# Substitutions in a minibinder against a Pseudomonas DUF3077 protein

A lone tyrosine sits near one end of the binding site on this Pseudomonas DUF3077 domain-containing protein. The rest of the site is largely helical, with leucines, isoleucines and valines interspersed with polar and charged side chains.

Target sequence: MTHLKNTTAPPKSQVAVTKAHDFRPINPAGDEILQVRSGVCVIDALEDSSCLLSEVLLFIRDHLDEDAGLKVSGVYLLQEHLINAKAVLDASVSGLMAQRSGGAP

Starting minibinder: GEGIEKFLVRLFEDLKSPVKKLREYVKKRLEEEEEEEEDDDDDSDEIIDLIEEIIELLDEIYVDIRKIAELFEDDDDDDDFFFFRRRR

Predicted complex (target, then binder):
């Protein structure tokens, strides 16, 4: 028998958490060096992705308005931020889908 | 909390303008290269290629955001259509 429902602390909502998601391939075999951790609250993960995307949006706005000039290194860093944001979103999608499949750990 | 759906909508709207600017930037650079026989600079070609990859990433991110919004609405929406409650 588990335990009776507690009413003291607000329950953490049944908010989905991320599933582990590997990314950033580092060799022809497709091994990936980075991973979004499992178990991160999806709401927090989505907020993190939003911050990354906002920085990307500001960078694009500031550097495509004529005078800024685009440097390869800056554009590469922009791409890296987007890759990270997408990885966090992918882990969040996987977590949401796992929640809908009905199997919470 | 609450408001993740509004947050995602606002993020989606915020993405539209930068994607359009990136497409215009690439189009403009490609047209300039075709019209003027300027020597291609290593950095110019590399930057165009990276921007095209970035546009593809942004398109994929749009797809993820739309999928996330769908998953939240299906899960959290208690308002059903008039002929049955959303959840059955």
């Amino acid at each position: 028998m588990t335990h009776l429902k507690n009413t003291t602390a607000p329950p953490k909502s049944q908010v989905a958490v991320t599933k582990a998601h590997d990314f950033r391939p580092i060799n022809p075999a497709g091994d990936e060096i980075l991973q979004v951790r499992s178990g991160v609250c999806v709401i927090d993960a989505l907020e993190d992705s939003s911050c990354l995307l906002s920085e990307v949006l500001l960078f694009i706005r500031d550097h495509l308005d004529e005078d800024a000039g685009l440097k390869v290194s800056g554009v590469y860093l922009l791409q890296e931020h987007l890759i990270n944001a997408k990885a966090v979103l992918d882990a969040s999608v996987s977590g949401l889908m796992a929640q809908r499949s009905g199997g919470a750990p | 909390g609450e408001g993740i759906e509004k947050f995602l909508v606002r993020l989606f709207e915020d993405l539209k303008s930068p994607v359009k600017k990136l497409r215009e930037y690439v189009k403009k650079r490609l047209e300039e290269e075709e019209e003027e026989e300027e020597d291609d600079d290593d950095d110019s070609d590399e930057i165009i290629d990276l921007i095209e990859e970035i546009i593809e990433l942004l398109d994929e991110i749009y797809v993820d955001i739309r999928k996330i919004a769908e998953l939240f609405e299906d899960d959290d929406d208690d308002d059903d259509f008039f002929f049955f409650r959303r959840r059955r």

The 88-residue binder lay against the target with two helices. Each trial made substitutions in the parent, meaning the best design up to that point, and was compared with it. All structures here were modelled, so read every effect on binding as a prediction rather than a measurement.

## Trial 1: E46A and I68Q

In the binder's second helix, Glu46 rested on target Val72, and Ile68 packed against target Leu46, Val93 and Leu96. Predicted binding was greatly reduced, and the starting design remained the parent.

The binder took a different pose, with Ala46 on target Ile43 and Gln68 on target Leu64. A polar amide probably suited the hydrophobic patch poorly, though the alanine may have contributed.

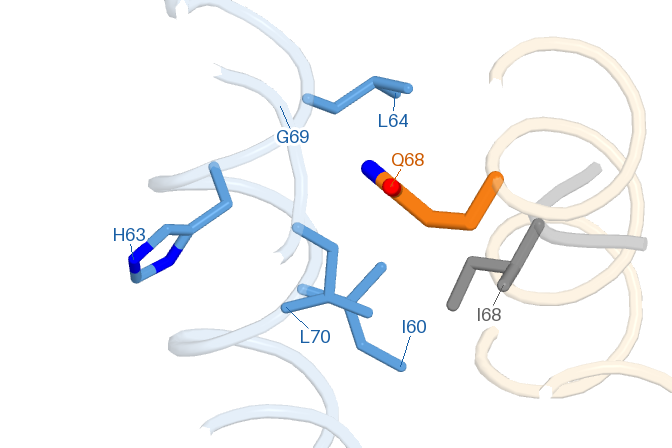
I68Q near target Ile60, His63, Leu64 and Leu70, with the old binder overlaid on the new pose, the old side chain gray, the new one orange and target residues blue. Here and below, any dashes link polar atoms that lie close in one sampled model; the text counts only contacts that most of the models share.

## Trial 2: F7R and F72M

Phe7, in the binder's first helix, lay on target Ser50, while Phe72, in the second, covered target Leu46 and Leu96. The variant was a better predicted binder and became the parent.

Arg7 formed a salt bridge with target Glu47, plausibly a better use of that polar spot than an aromatic ring. Flexible Met72 kept both leucine contacts. Either substitution could have supplied the gain.

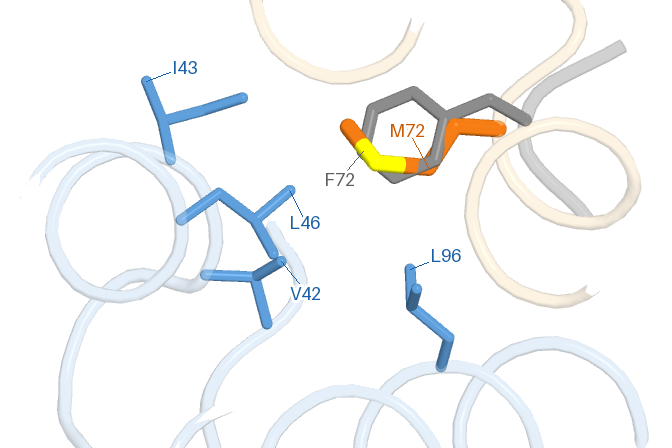
F72M with target Val42, Ile43, Leu46 and Leu96.

## Trial 3: D14Y and I54T

Binder Asp14 only grazed target Leu57, whereas binder Ile54, midway along the second helix, packed against target Leu78, Gln79 and Leu82. Predicted binding was essentially unchanged, so the parent was kept.

Tyr14 reached the leucine no better. Thr54 traded its packing for a hydrogen bond to target Gln79, and binder Ile51 picked up target Val75, which may have offset the loss.

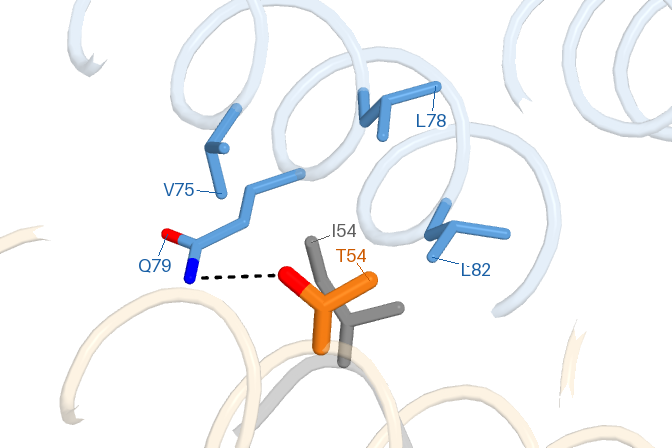
I54T with target Val75, Leu78, Gln79 and Leu82.

## Trial 4: I54R and D64S

Binder Ile54 was replaced along with Asp64, which bridged to target Lys86, touched Leu89 and Val93, and sat near the like charge of Asp90. This design came out far behind in the prediction and was dropped.

Arg54 kept the old packing and hydrogen-bonded to target Gln79 and the Val75 backbone, while Ser64 had only a hydrogen bond to target Asp90. Elsewhere, binder Glu46 and Glu53 lost hydrogen bonds to target Tyr76 and Gln79. A bulky charge among leucines, or the missing salt bridge and packing at position 64, may have outweighed the new bonds.

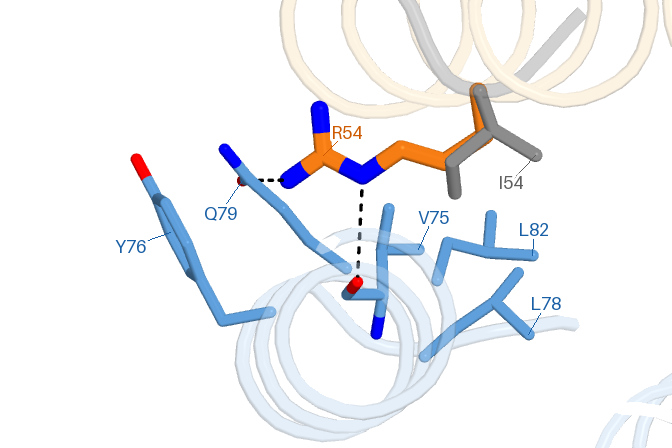
I54R with target Val75, Tyr76, Leu78, Gln79 and Leu82.

## Trial 5: D14Y and Y25H

The D14Y substitution beside target Leu57 was paired with a change at binder Tyr25, which lay on target Leu64 and Leu70 and hydrogen-bonded to the latter's backbone. The prediction stayed about level, and neither was retained.

His25 held only the Leu64 contact, and Tyr14 again made little contact. Tyrosine's reach to the target loop therefore seemed dispensable.

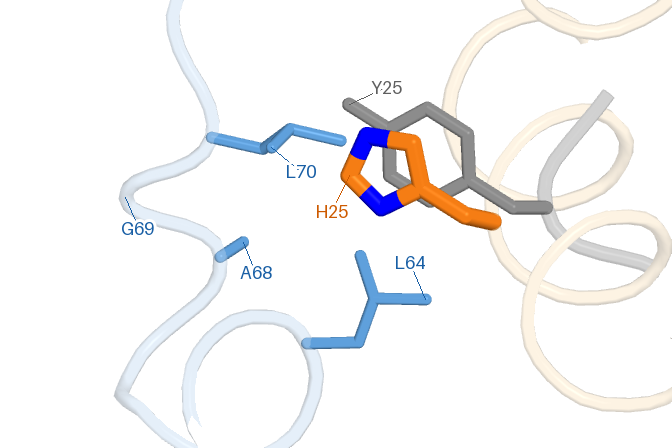
Y25H with target Leu64, Ala68, Gly69 and Leu70.

## Trial 6: I4M and L11Y

Along the binder's first helix, Ile4 touched target Ile43, Leu46 and Glu47, and Leu11 touched target Ser50, Leu53 and Ser54. The variant was predicted to bind more weakly and was set aside.

Met4 lost Glu47, Tyr11 retained only Ser50, and binder Leu8 slipped off that serine. The tyrosine may have been too large to lie close against the target helix, although its effect was not isolated.

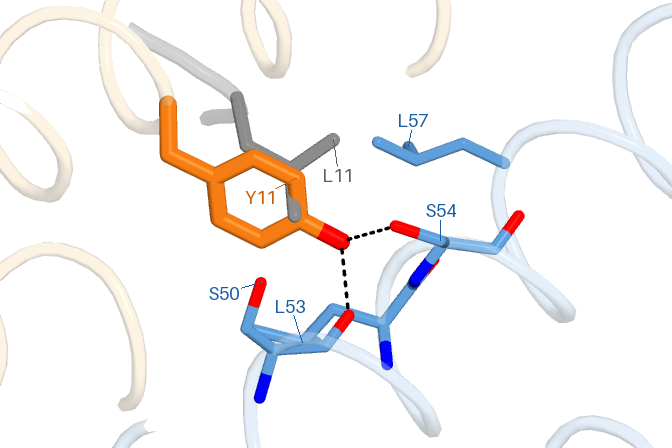
L11Y with target Ser50, Leu53, Ser54 and Leu57.

## Trial 7: L8F and D64Y

Binder Leu8 packed on target Leu46 and Ser50, and binder Asp64 held its salt bridge to target Lys86. The result was a poorer predicted binder, leaving the parent in place.

Phe8 additionally reached target Leu89, while Tyr64 spread over target Lys86, Leu89, Asp90 and Val93 and hydrogen-bonded to the aspartate. Extra contact was evidently not enough. The rings may have crowded the interface, or the lost salt bridge may have mattered.

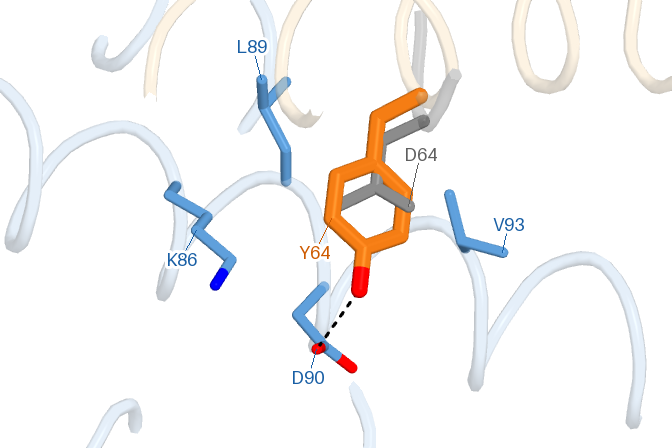
D64Y with target Lys86, Leu89, Asp90 and Val93.

## Trial 8: E70I and L71V

Near the end of the binder's second helix, Glu70 had no persistent target contact, and Leu71 leaned on target Leu96 and Arg100. Predicted binding hardly moved, and the parent stayed.

Ile70 likewise found no partner, and Val71 kept both contacts. A shorter hydrophobic side chain apparently sufficed at this edge.

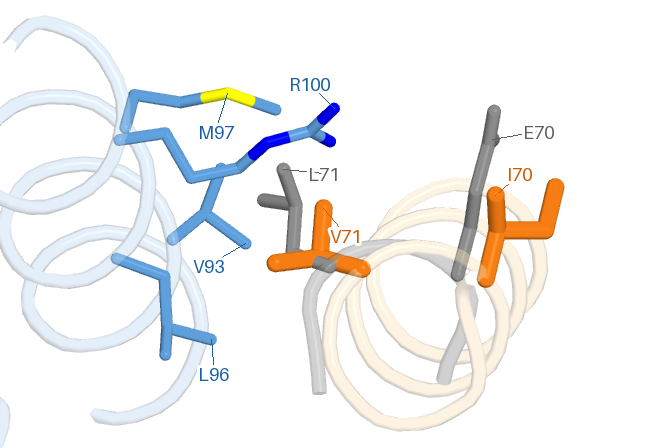
L71V and E70I with target Val93, Leu96, Met97 and Arg100.

## Trial 9: K67E and L71F

Binder Lys67 lay across target Val93 and Met97, a helical turn from binder Leu71 and its contacts with target Leu96 and Arg100. The pair came out about even with the parent in the prediction and was not adopted.

Glu67 merely brushed Val93, while Phe71 preserved the leucine's contacts. Together with the valine result, this suggested that position 71 accepted a range of hydrophobic sizes.

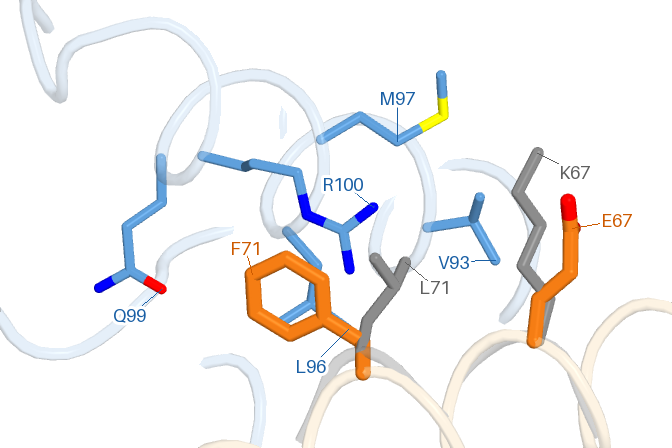
L71F and K67E with target Val93, Leu96, Met97, Gln99 and Arg100.

## Trial 10: I47L and I54V

Binder Ile47 sat against target Lys71, Val72 and Val75, and binder Ile54 against target Leu78, Gln79 and Leu82. There was no real difference in predicted binding, so the parent stood.

Leu47 added target Leu70, Val54 gave up target Leu78, and binder Ile51 gained target Val75. These conservative swaps probably just redistributed similar hydrophobic packing.

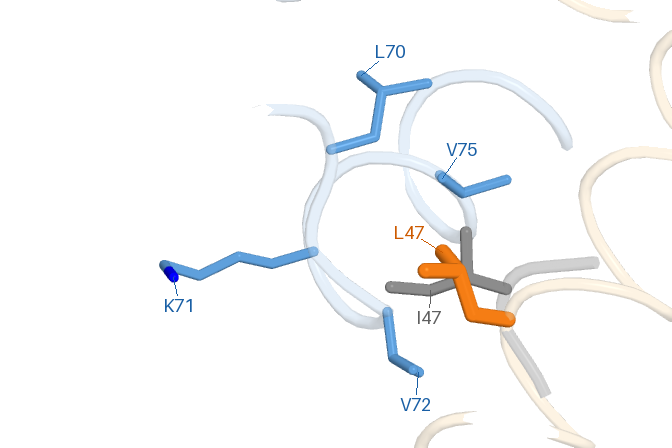
I47L with target Leu70, Lys71, Val72 and Val75.

## Trial 11: I4S and L57M

Binder Ile4 contacted target Ile43, Leu46 and Glu47, while binder Leu57 contacted target Leu82 and Lys86. Predicted binding was reduced, and both substitutions were discarded.

Ser4 hydrogen-bonded to Glu47 but lost Ile43. Met57 exchanged Lys86 for target Ile83, and binder Ile61 lost target Leu89. Both trials that replaced Ile4 fell behind, hinting that its branched shape was useful, but each carried a second change.

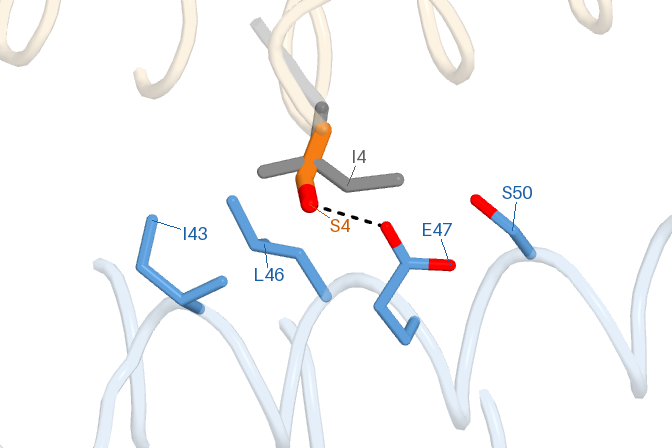
I4S with target Ile43, Leu46, Glu47 and Ser50.

## Trial 12: I47Y and I68D

These substitutions lay at opposite ends of the binder's second helix, where Ile47 met target Lys71, Val72 and Val75, and Ile68 met target Leu46, Leu89, Val93 and Leu96. The design was predicted to bind far more weakly and went no further.

The pose shifted, neither new residue kept a stable contact, and binder Glu46 lost target Val72 and Tyr76. Burying aspartate among hydrophobic side chains is costly, so, as with glutamine, polarity at position 68 was a likely cause. The bulk of Tyr47 may have added to it.

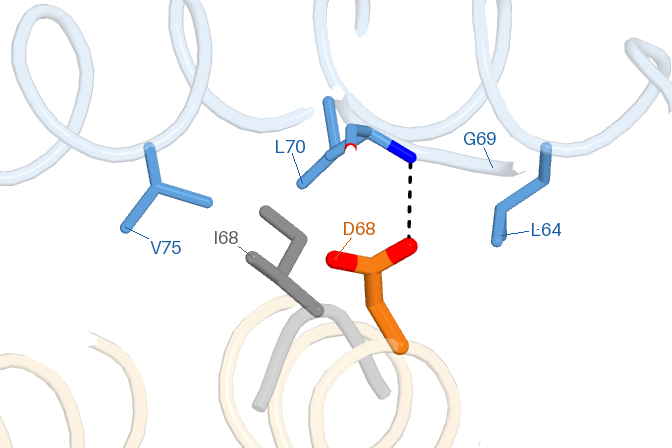
I68D near target Leu64, Gly69, Leu70 and Val75, with the old binder overlaid on the new pose.

## Trial 13: I65M and M72L

Binder Ile65 lightly touched target Leu53 and Leu89, and binder Met72 spanned target Leu46 and Leu96. The variant came out behind in the prediction, so the parent was retained.

Met65 remained just as marginal, while Leu72 touched only Leu96. Both phenylalanine and methionine had reached Leu46, so leucine's shorter reach was a plausible explanation, though not one tested alone.

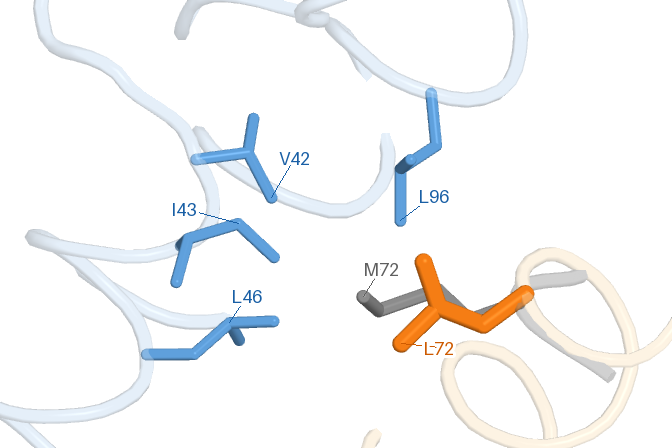
M72L with target Val42, Ile43, Leu46 and Leu96.

## Trial 14: G3R and P18A

Binder Gly3, just before the first helix, made no lasting target contact, and Pro18, within that helix, packed on target Leu57, Ile60 and Arg61. Predicted binding was improved, and this design became the parent.

Arg3 also stayed clear of the target, and Ala18 touched only Ile60. Nearby, binder Asp14, Leu15 and Leu22 gained target Leu57, Leu53 and Leu70 respectively, although a few contacts were lost elsewhere. Proline interrupts helical hydrogen bonding, so alanine may have let the helix settle better. Replacing the flexible glycine could also have helped.

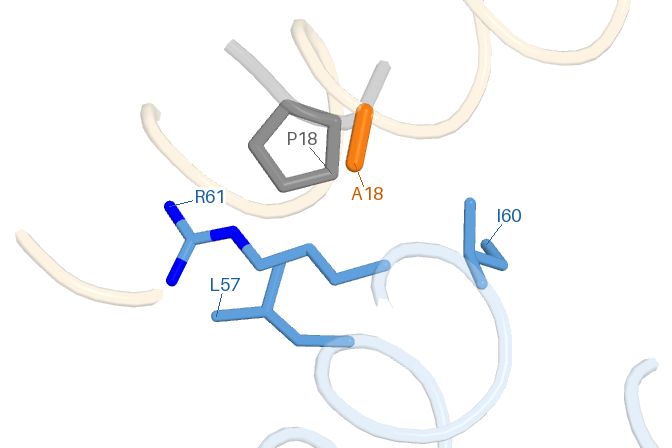
P18A with target Leu57, Ile60 and Arg61.

## Trial 15: D14E and I54V

In the new parent, binder Asp14 rested on target Leu57, and binder Ile54 on target Gln79 and Leu82. Predicted binding was about the same, and neither change was carried forward.

The longer Glu14 added a salt bridge to target Arg61, while Val54 swapped target Leu82 for Leu78. The new ion pair brought no evident benefit, perhaps because water competes well for such charges.

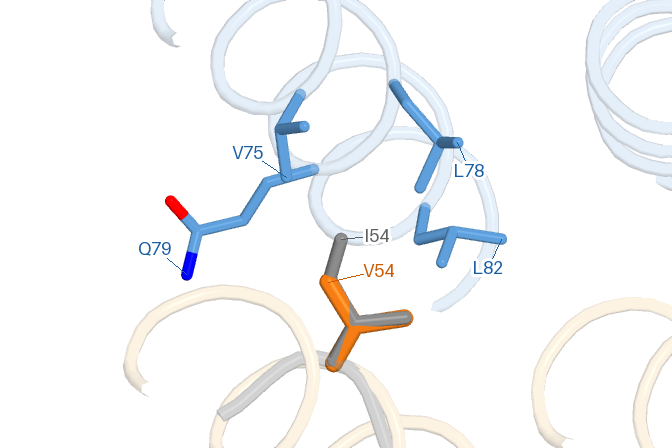
I54V with target Val75, Leu78, Gln79 and Leu82.

## Trial 16: L15I and I54V

Binder Leu15 packed against target Leu53, Val56 and Leu57, and its replacement was combined with I54V beside target Gln79 and Leu82. The variant was neither a better nor a poorer predicted binder, and the parent stayed.

Ile15 lost Val56, Val54 again moved toward Leu78, and binder Asp64 lost its salt bridge to target Lys86. New contacts, including binder Leu11 on target Leu57, may have compensated.

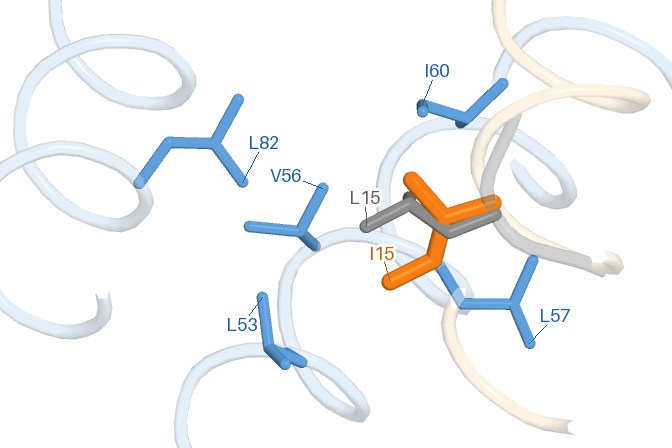
L15I with target Leu53, Val56, Leu57, Ile60 and Leu82.

## Trial 17: I54V and D64K

Here I54V, facing target Gln79 and Leu82, accompanied a charge reversal at binder Asp64, which paired with target Lys86, touched Leu89 and Val93, and lay near Asp90. The prediction showed no clear change, so the parent was kept.

Val54 touched only Gln79. Lys64 kept Leu89 and formed a salt bridge with Asp90 instead. With opposite target charges side by side, either binder charge could apparently find a partner.

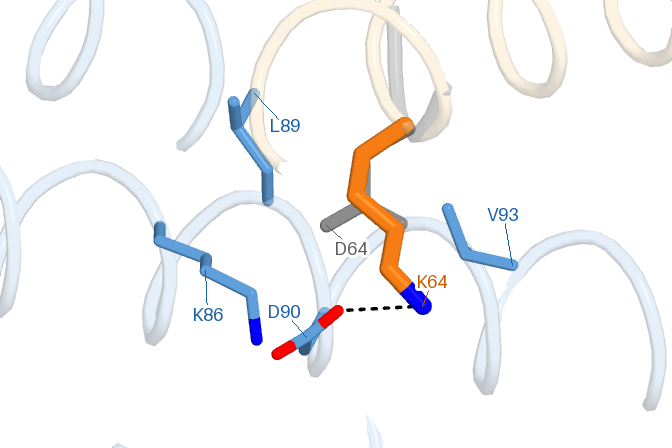
D64K with target Lys86, Leu89, Asp90 and Val93.

## The best design

The design from trial 14 was best overall, carrying G3R, F7R, P18A and F72M. It came out far ahead of the start in predicted binding, with a confidently modelled interface.

Final sequence: GERIEKRLVRLFEDLKSAVKKLREYVKKRLEEEEEEEEDDDDDSDEIIDLIEEIIELLDEIYVDIRKIAELMEDDDDDDDFFFFRRRR

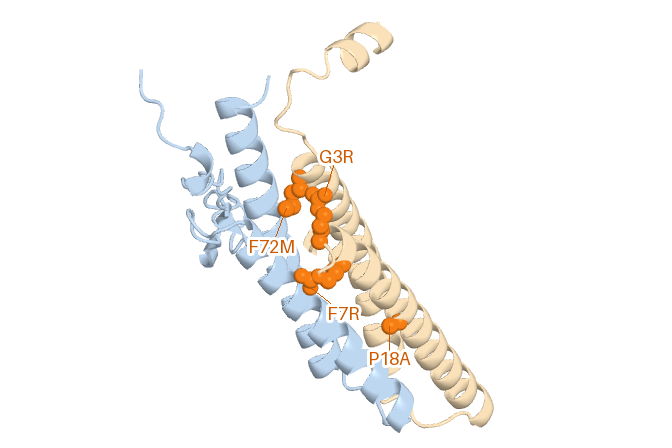
The whole final complex, with the target pale blue, the binder pale orange and side chains that differ from the start as orange spheres.

## What this target wants from a binder

The predictions favored two helices presenting mostly aliphatic side chains. On the binder's first helix, Ile4, Leu8, Leu11 and Leu15 followed the target from Leu46 to Leu57. On the second, Ile47, Leu50, Ile54, Leu57 and Ile61 ran from target Val72 to Lys86, with Glu46 and Glu53 hydrogen-bonding to target Tyr76 and Gln79. Binder Ile68 and Met72 covered the patch around target Leu46 and Leu96, where the predictions favored a hydrophobic residue at 68 and one with long reach at 72.

The favored designs also had arginine at binder position 7, opposite target Glu47, and later gained alanine in place of Pro18, together with Arg3. Position 64 accepted either aspartate or lysine, position 54 took valine or threonine, and position 71 took hydrophobic residues from valine to phenylalanine.

The predictions argued most strongly against polar residues at binder position 68 and against combining Arg54 with Ser64. Designs that replaced Ile4 or put aromatic rings at 8, 11, 47 or 64 also fell behind. Because substitutions always came in pairs, these position-by-position preferences remain inferences.